Q: The target is the RNA-directed DNA polymerase from mobile element jockey, from Trichonephila clavipes.

Target sequence: MFADDIAVISQNKRFSVVISNLQHYISLLELWLNDWKVKVNASKSACLMFARRSQLPVGLTPVTIFGQPVPWVNVAKYLGLFLDAKLTFAYHIEQTRKKAIAVHAMLKKLISRRSKLAIRHKVLLYKSIIRPVMCYGSQIFGSAGMCHLKKLHALTNSFLRQIVNAPWFIRNEVIYRDLKIKPFLPHIKDLSKRFFNKLPNVPNELISNQPAYDPAVPSSQKRPRALLDHDFISFPQAKRLRA

Starting minibinder: MVSFGAEGDTLELEVEDEDGDRVVLRVPFDELEDDEDDEDEDDEEAAVRVRAILLSKLLDLGKSSEEELKVIFTIALGNPEVIDRAVEAVRRRR

Predicted starting complex, target first:
Amino acid sequence: MFADDIAVISQNKRFSVVISNLQHYISLLELWLNDWKVKVNASKSACLMFARRSQLPVGLTPVTIFGQPVPWVNVAKYLGLFLDAKLTFAYHIEQTRKKAIAVHAMLKKLISRRSKLAIRHKVLLYKSIIRPVMCYGSQIFGSAGMCHLKKLHALTNSFLRQIVNAPWFIRNEVIYRDLKIKPFLPHIKDLSKRFFNKLPNVPNELISNQPAYDPAVPSSQKRPRALLDHDFISFPQAKRLRA
Amino acid sequence: MVSFGAEGDTLELEVEDEDGDRVVLRVPFDELEDDEDDEDEDDEEAAVRVRAILLSKLLDLGKSSEEELKVIFTIALGNPEVIDRAVEAVRRRR
Repeated sequence: MFADDIAVISQNKRFSVVISNLQHYISLLELWLNDWKVKVNASKSACLMFARRSQLPVGLTPVTIFGQPVPWVNVAKYLGLFLDAKLTFAYHIEQTRKKAIAVHAMLKKLISRRSKLAIRHKVLLYKSIIRPVMCYGSQIFGSAGMCHLKKLHALTNSFLRQIVNAPWFIRNEVIYRDLKIKPFLPHIKDLSKRFFNKLPNVPNELISNQPAYDPAVPSSQKRPRALLDHDFISFPQAKRLRA
Repeated sequence: MVSFGAEGDTLELEVEDEDGDRVVLRVPFDELEDDEDDEDEDDEEAAVRVRAILLSKLLDLGKSSEEELKVIFTIALGNPEVIDRAVEAVRRRR
């Protein structure tokens, strides 16, 4: 159940137990909200049932808060991420593509083939303004299937090809080498490595005491660190270049 | 309303202020580049530094219009939806 900045999670093998436990936790939350005289709008709240491999039951029993029904949805937005029932992140990735295309359009006069800017300045704008849009939340949506992640990868290749005015026969590997830029997939893998490597050093003990990533242990396909299991082709480190 | 442009080696951001006047922020690209030692700074650190420089310049121009807040947070966070929430919070104070 998602409402404003509040998320309530219930987990069980049986959907009926998930719902009954969730309703119980909401009843406890209602007591707390009453004590602090806080109102929650049930119609602006959402419930999402996660089931990657199971069929979702038809006609889920409505969950209520203060006697008002909370709608069951197929996609819920939380902390800037779109979460879907199967945790595919397909919807989130498509929304991210649309945002990246819009930001690229805002910059088109500066980074297009007809712009007089030096290539190094076009790359700086790409890395600093466009690419961060596509990388937001990649530590979480990086567990998506490769077919979805490749859509963002392909979009970045299109942007880079426009920056260098590459004809169709020039391979992306040549562009990466010439621009000294990581491809998108290795880049988000590095972002995930930095994120998970910093967790032991966070002052909050609930966060810092999470188990370390162990590549020798067989991963379940539901682990948030699944992106680290992929072995992408390494690219040479950047050398000093003058464009 | 925000638009991006360039004049020579200078990045231009055009922002419409509360009075409807256009304000143009001009930042030379050499201020955005690492002009000392660029091989020790990785791409993510450089992107954060560039966003921090642009944010600082925008804050120096002045304040608190909805459009200025959107530009500030778009550059700083890379997520305009966070900016919409921040703008809405500012509106509730008025």

All structures and binding effects discussed here are computed predictions, not measurements.

What does changing the binder's leucine 11 to valine do?

A: Predicted affinity falls, so the starting design remains the current lead. Leu11, on strand 2, rests against the target's Leu125, and the shorter valine may not reach it. The candidate has no reliable pose to confirm this.

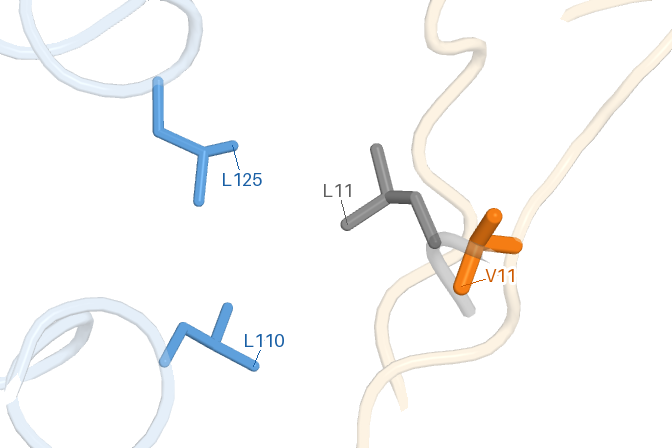
Leucine 11 to valine, with the old side chain gray, the new one orange, and target Leu110 and Leu125 blue. Here and below, any dashes link polar atoms that lie close in one sampled model; the text counts only contacts that most of the models share.

Q: What about glycine 5 to leucine, phenylalanine 29 to arginine and aspartate 42 to leucine together?

A: This is a poorer predicted binder, and its placement is uncertain. Gly5, on strand 1, only grazes target Leu110, but Phe29 on helix 1 covers target Leu117, His121 and Leu125, and the loop residue Asp42 pairs with target Arg194. Putting charge on a greasy patch or removing a salt bridge could each hurt.

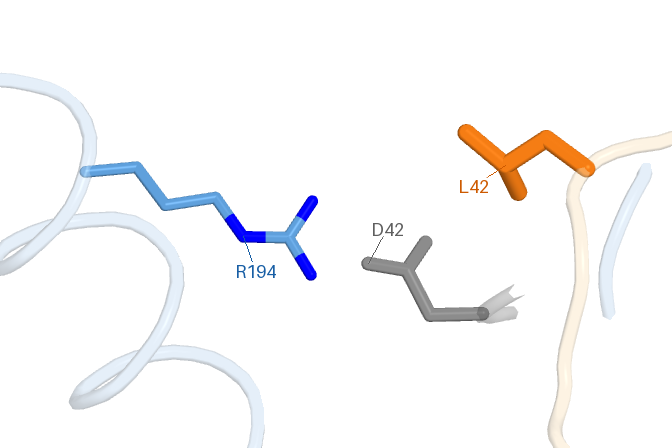
Aspartate 42 to leucine, laid onto the earlier pose, with target Arg194.

Q: And alanine 47 to serine, on helix 2?

A: The predicted effect is positive, making this the current lead. Alanine only brushes target Lys127 and Ser128. Serine adds a hydroxyl and hydrogen-bonds to the Lys127 backbone, which may explain the gain, though the pose also shifts.

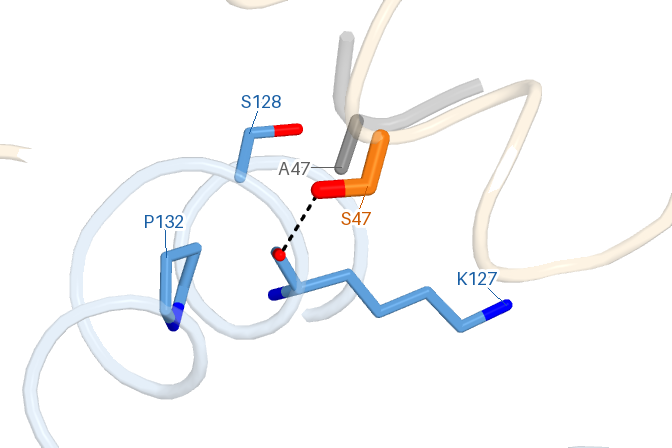
Alanine 47 to serine, with target Lys127, Ser128 and Pro132.

Q: How do phenylalanine 29 to leucine, glutamate 33 to tryptophan and valine 50 to tryptophan fare?

A: Predicted affinity falls sharply, and no dependable pose emerges. The candidate gives up Phe29's ring and the Glu33 carboxylate that engages target Arg120 and His121. It also adds bulk where Val50 meets target Leu124 and Ser128. Any of these could be responsible.

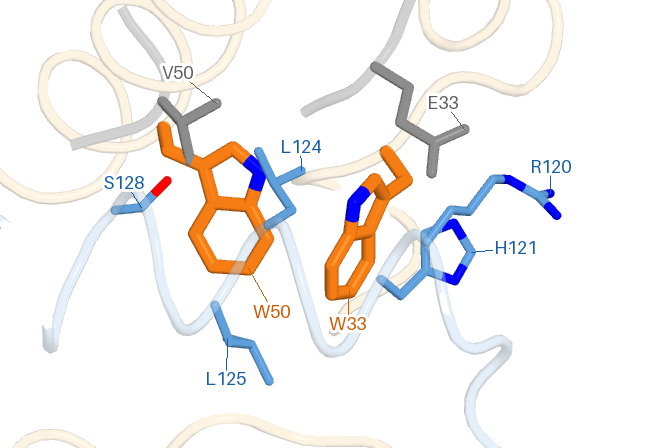
Glutamate 33 to tryptophan and valine 50 to tryptophan, with target Arg120, His121, Leu124 and Ser128.

Q: What happens with serine 47 to glutamate?

A: The predicted effect is strongly negative, so serine stays. The binder cannot be placed reliably, but a long, charged side chain probably fits badly where serine bonds to the backbone of target Lys127.

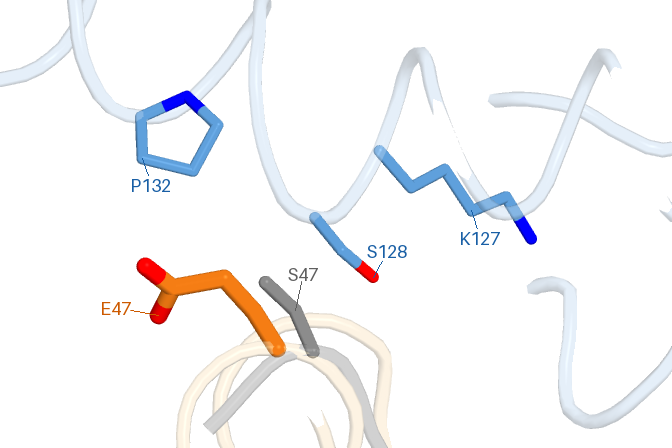
Serine 47 to glutamate, with target Lys127, Ser128 and Pro132.

Q: And leucine 77 to glutamine, on helix 3?

A: Predicted affinity is essentially unchanged, and leucine is kept. Leucine skims target Pro132, while glutamine lies against both Pro132 and Val133. More contact does not necessarily bring a benefit.

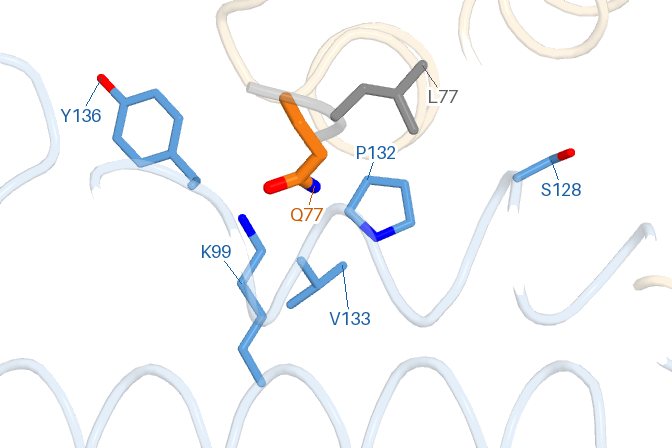
Leucine 77 to glutamine, with target Pro132 and Val133.

Q: What does alanine 6 to arginine do on strand 1?

A: It gives a much poorer predicted binder with no clear pose. Ala6 lightly touches target Leu110 and Leu117, a hydrophobic setting that likely disfavors a large, charged residue.

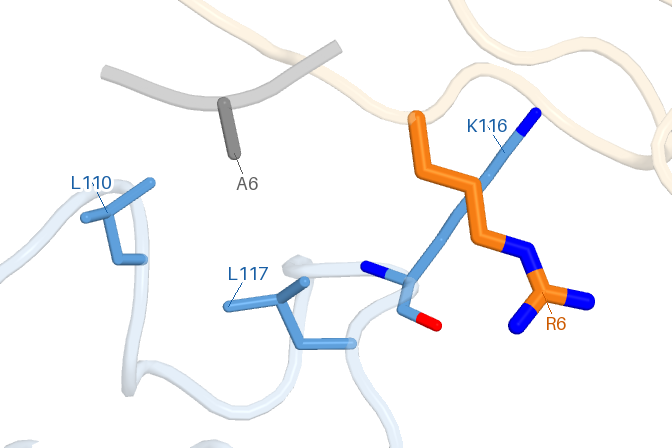
Alanine 6 to arginine, laid onto the earlier pose, with target Leu110, Lys116 and Leu117.

Q: How about aspartate 43 to histidine, on helix 2?

A: Predicted affinity falls steeply. Asp43 forms salt bridges with target Lys127 and Arg131. The new contacts are uncertain, but histidine lacks the negative charge that this basic pair appears to need.

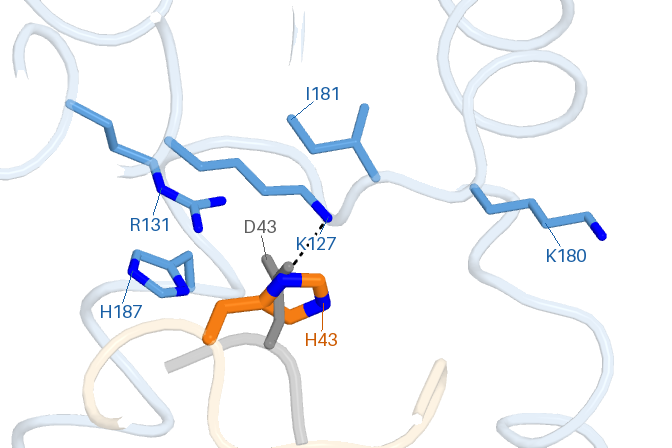
Aspartate 43 to histidine, with target Lys127, Arg131 and His187.

Q: What comes of alanine 46 to leucine, serine 47 to alanine and isoleucine 72 to glutamine?

A: This is a far better predicted binder and becomes the current lead. On helix 2, Ala46 has no stable contact, whereas Leu46 reaches target Leu124, Lys127 and Ser128. Ala47 trades serine's hydrogen bond for packing against target Ser128 and Pro132. Position 72, on helix 3, makes no lasting contact either way.

The pose shifts too. Binder Ala6 now packs against target Leu110, the Ala76 backbone hydrogen-bonds to target Lys99, and Asn79 bonds to the backbone of target Pro132. Binder Leu11, Glu44 and Arg51 lose their packing against target Leu125, Leu191 and Ser128, respectively. Leu46's added hydrophobic surface plausibly helps, but no single substitution can take the credit.

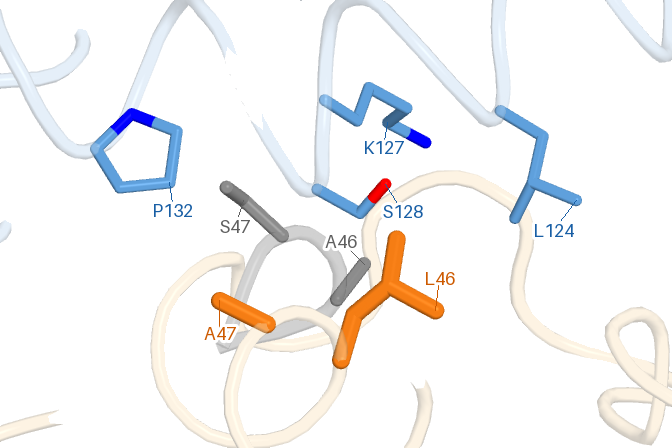
Serine 47 to alanine and alanine 46 to leucine, with the old binder laid onto the new pose beside target Leu124, Lys127, Ser128 and Pro132.

Q: What does leucine 77 to glutamine do in this background?

A: Here the predicted effect is negative. Leu77 now lightly touches target Lys99, Val103, Met106, Ile129 and Val133. Glutamine settles against Ile129, but the bond from binder Ala76 to Lys99 disappears. These largely hydrophobic surroundings may tolerate an amide less well than those of the earlier pose.

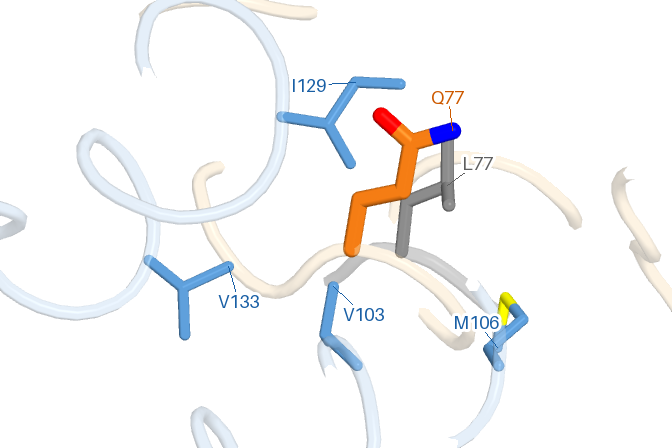
Leucine 77 to glutamine, with target Val103, Met106, Ile129 and Val133.

Q: And aspartate 42 to glutamine, valine 50 to threonine and alanine 76 to phenylalanine?

A: The candidate is a far poorer predicted binder, without a trustworthy pose. It removes a charge near target Arg194, makes the side chain against target Ser128 more polar, and adds a ring where the binder's backbone meets target Lys99. Their effects cannot be separated.

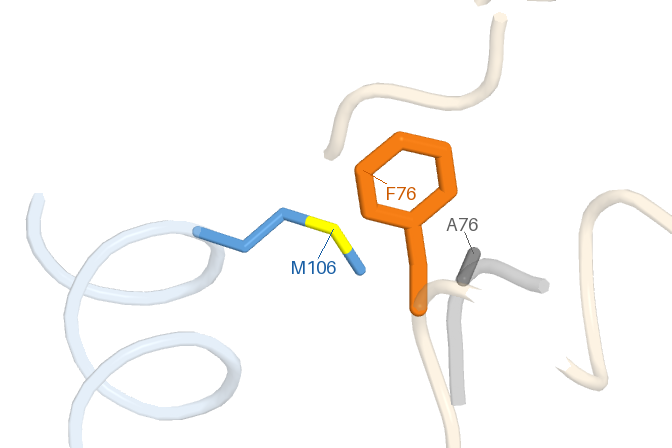
Alanine 76 to phenylalanine, with target Met106.

Q: How does alanine 47 to lysine fare?

A: Predicted affinity falls a long way, and the binder's position becomes uncertain. Alanine sits close against target Ser128 and Pro132, probably leaving too little room for lysine.

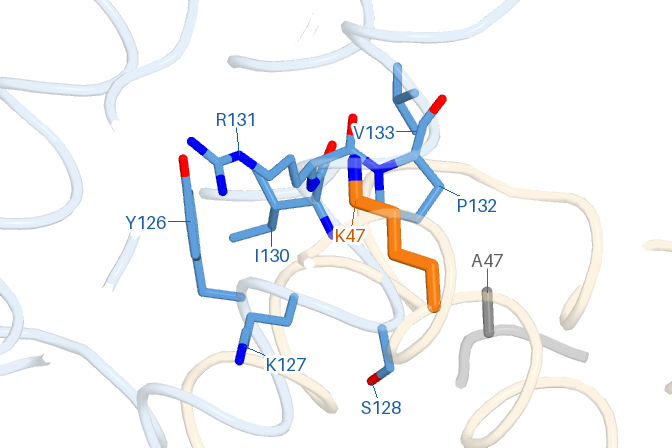
Alanine 47 to lysine, laid onto the earlier pose, with target Lys127, Ser128, Arg131 and Pro132.

Q: What about glutamate 39 to methionine, in the loop before helix 2?

A: The predicted effect is large and negative. Neither residue holds a steady contact with the target, so the contacts do not explain it.

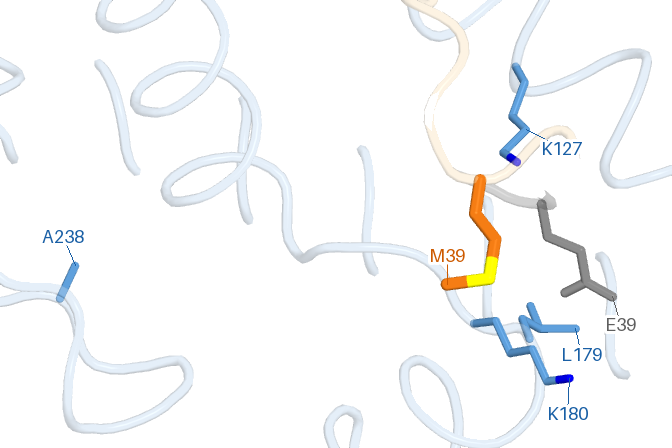
Glutamate 39 to methionine, with target Lys127, Leu179 and Lys180.

Q: And alanine 47 to asparagine?

A: That makes a much poorer predicted binder. Asparagine keeps alanine's contacts with target Ser128 and Pro132, so lost packing is no explanation. Together with glutamate and lysine, it suggests a size limit here.

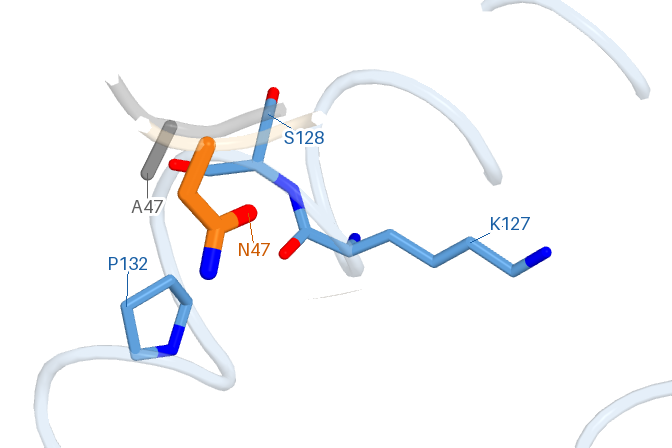
Alanine 47 to asparagine, with target Lys127, Ser128 and Pro132.

Q: What follows from arginine 51 to glutamine, on helix 2?

A: Predicted affinity rises, and this candidate becomes the current lead. Glutamine keeps arginine's hydrogen bond to the backbone of target Ser128 and adds packing against Ile129. Binder Leu77 also closes onto Ile129, while Ala47 loses its contact with target Pro132. A shorter, neutral hydrogen-bond donor may fit better beside this hydrophobic surface.

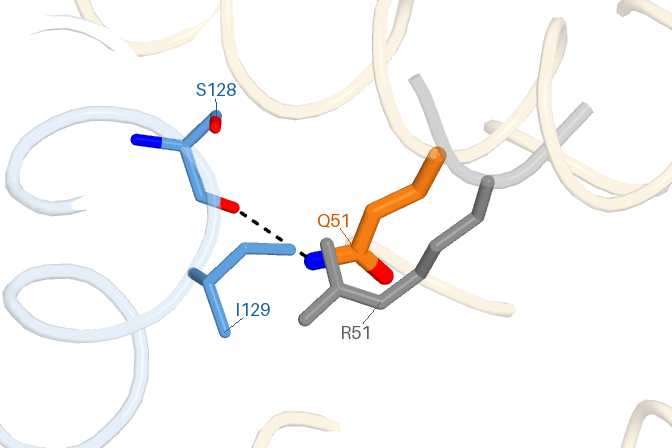
Arginine 51 to glutamine, with target Ser128 and Ile129.

Q: How about leucine 46 to valine?

A: The predicted effect is about neutral, so leucine stays. Leucine packs against target Leu124 and Lys127, whereas valine only grazes them and Ser128. Binder Val50 gains contact with Leu124, perhaps compensating.

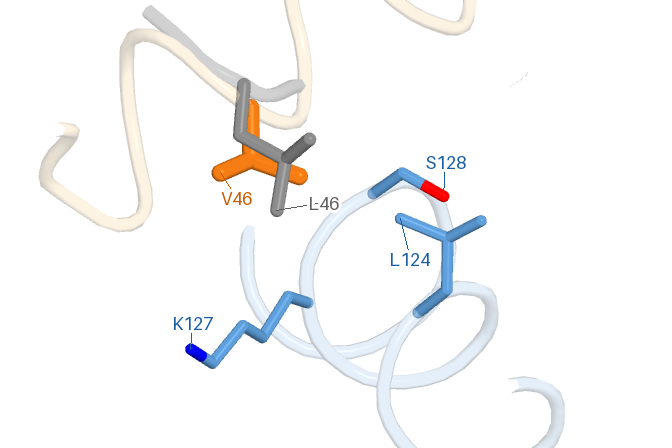
Leucine 46 to valine, with target Leu124, Lys127 and Ser128.

Q: And glutamate 33 to glycine, leucine 77 to valine and glycine 78 to lysine?

A: Predicted affinity falls greatly. Gly33 loses the links to target Arg120 and His121, and Val77 no longer reaches target Ile129. In the loop, Gly78 skims target Lys99, Val133 and Tyr136, but lysine brushes only Tyr136. The pose moves, bringing binder Phe29 and Leu32 onto target Leu124 while binder Ala6, Ala47 and Gln51 lose packing. The missing salt bridge is one of several possible causes.

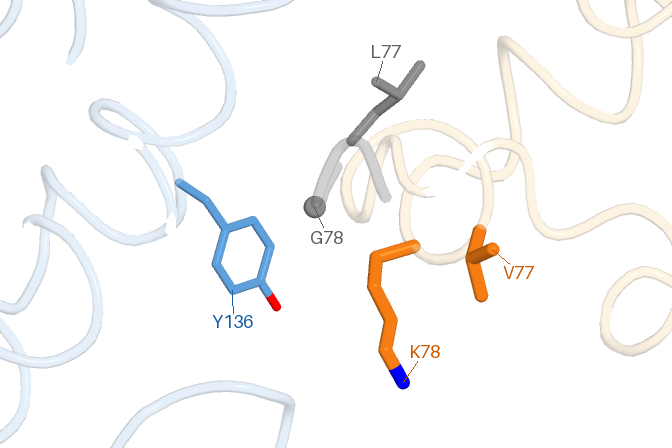
Leucine 77 to valine and glycine 78 to lysine, with the old binder laid onto the new pose beside target Tyr136.

Q: Which design is best overall?

A: It carries alanine 46 to leucine, arginine 51 to glutamine and isoleucine 72 to glutamine, with position 47 back at alanine. It is a far better predicted binder than the start, with a confidently modelled interface.

Final sequence: MVSFGAEGDTLELEVEDEDGDRVVLRVPFDELEDDEDDEDEDDEELAVRVQAILLSKLLDLGKSSEEELKVQFTIALGNPEVIDRAVEAVRRRR

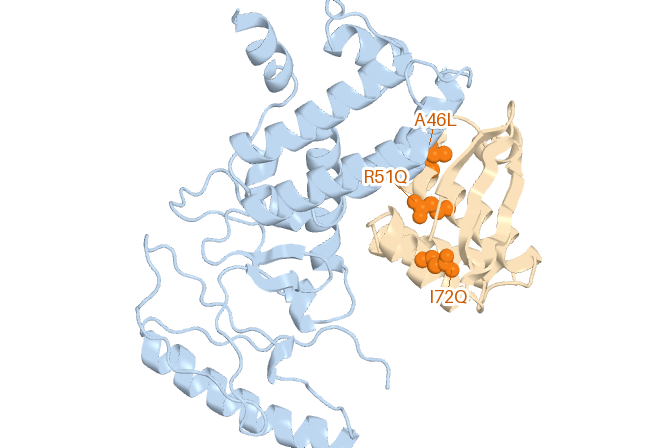
The final complex, with the target pale blue, the binder pale orange and side chains that differ from the start as orange spheres.

Q: What does this target want from a binder?

A: The predictions favor hydrophobic packing flanked by acidic residues. Binder Phe4, Ala6 and Phe29 cover the target patch that includes Met106, Leu107, Leu110, Leu117 and Leu125. Binder Glu33 pairs with target Arg120, Asp42 with Arg194, and Asp43 with Lys127 and Arg131, though only Asp43 is tested alone.

On helix 2, they favor leucine or valine at 46, a small residue at 47 and glutamine at 51, with Val50 retained. Further along the binder, Leu77 meets target Ile129, the backbone at 75 and 76 bonds to target Lys99, and Asn79, Pro80 and Glu81 gather against target Tyr136.

They disfavor bulk at 47, arginine at 6, histidine at 43 and, in the final pose, glutamine at 77. Leu11 and Glu39 also look worth keeping, although neither has a steady contact in the final interface.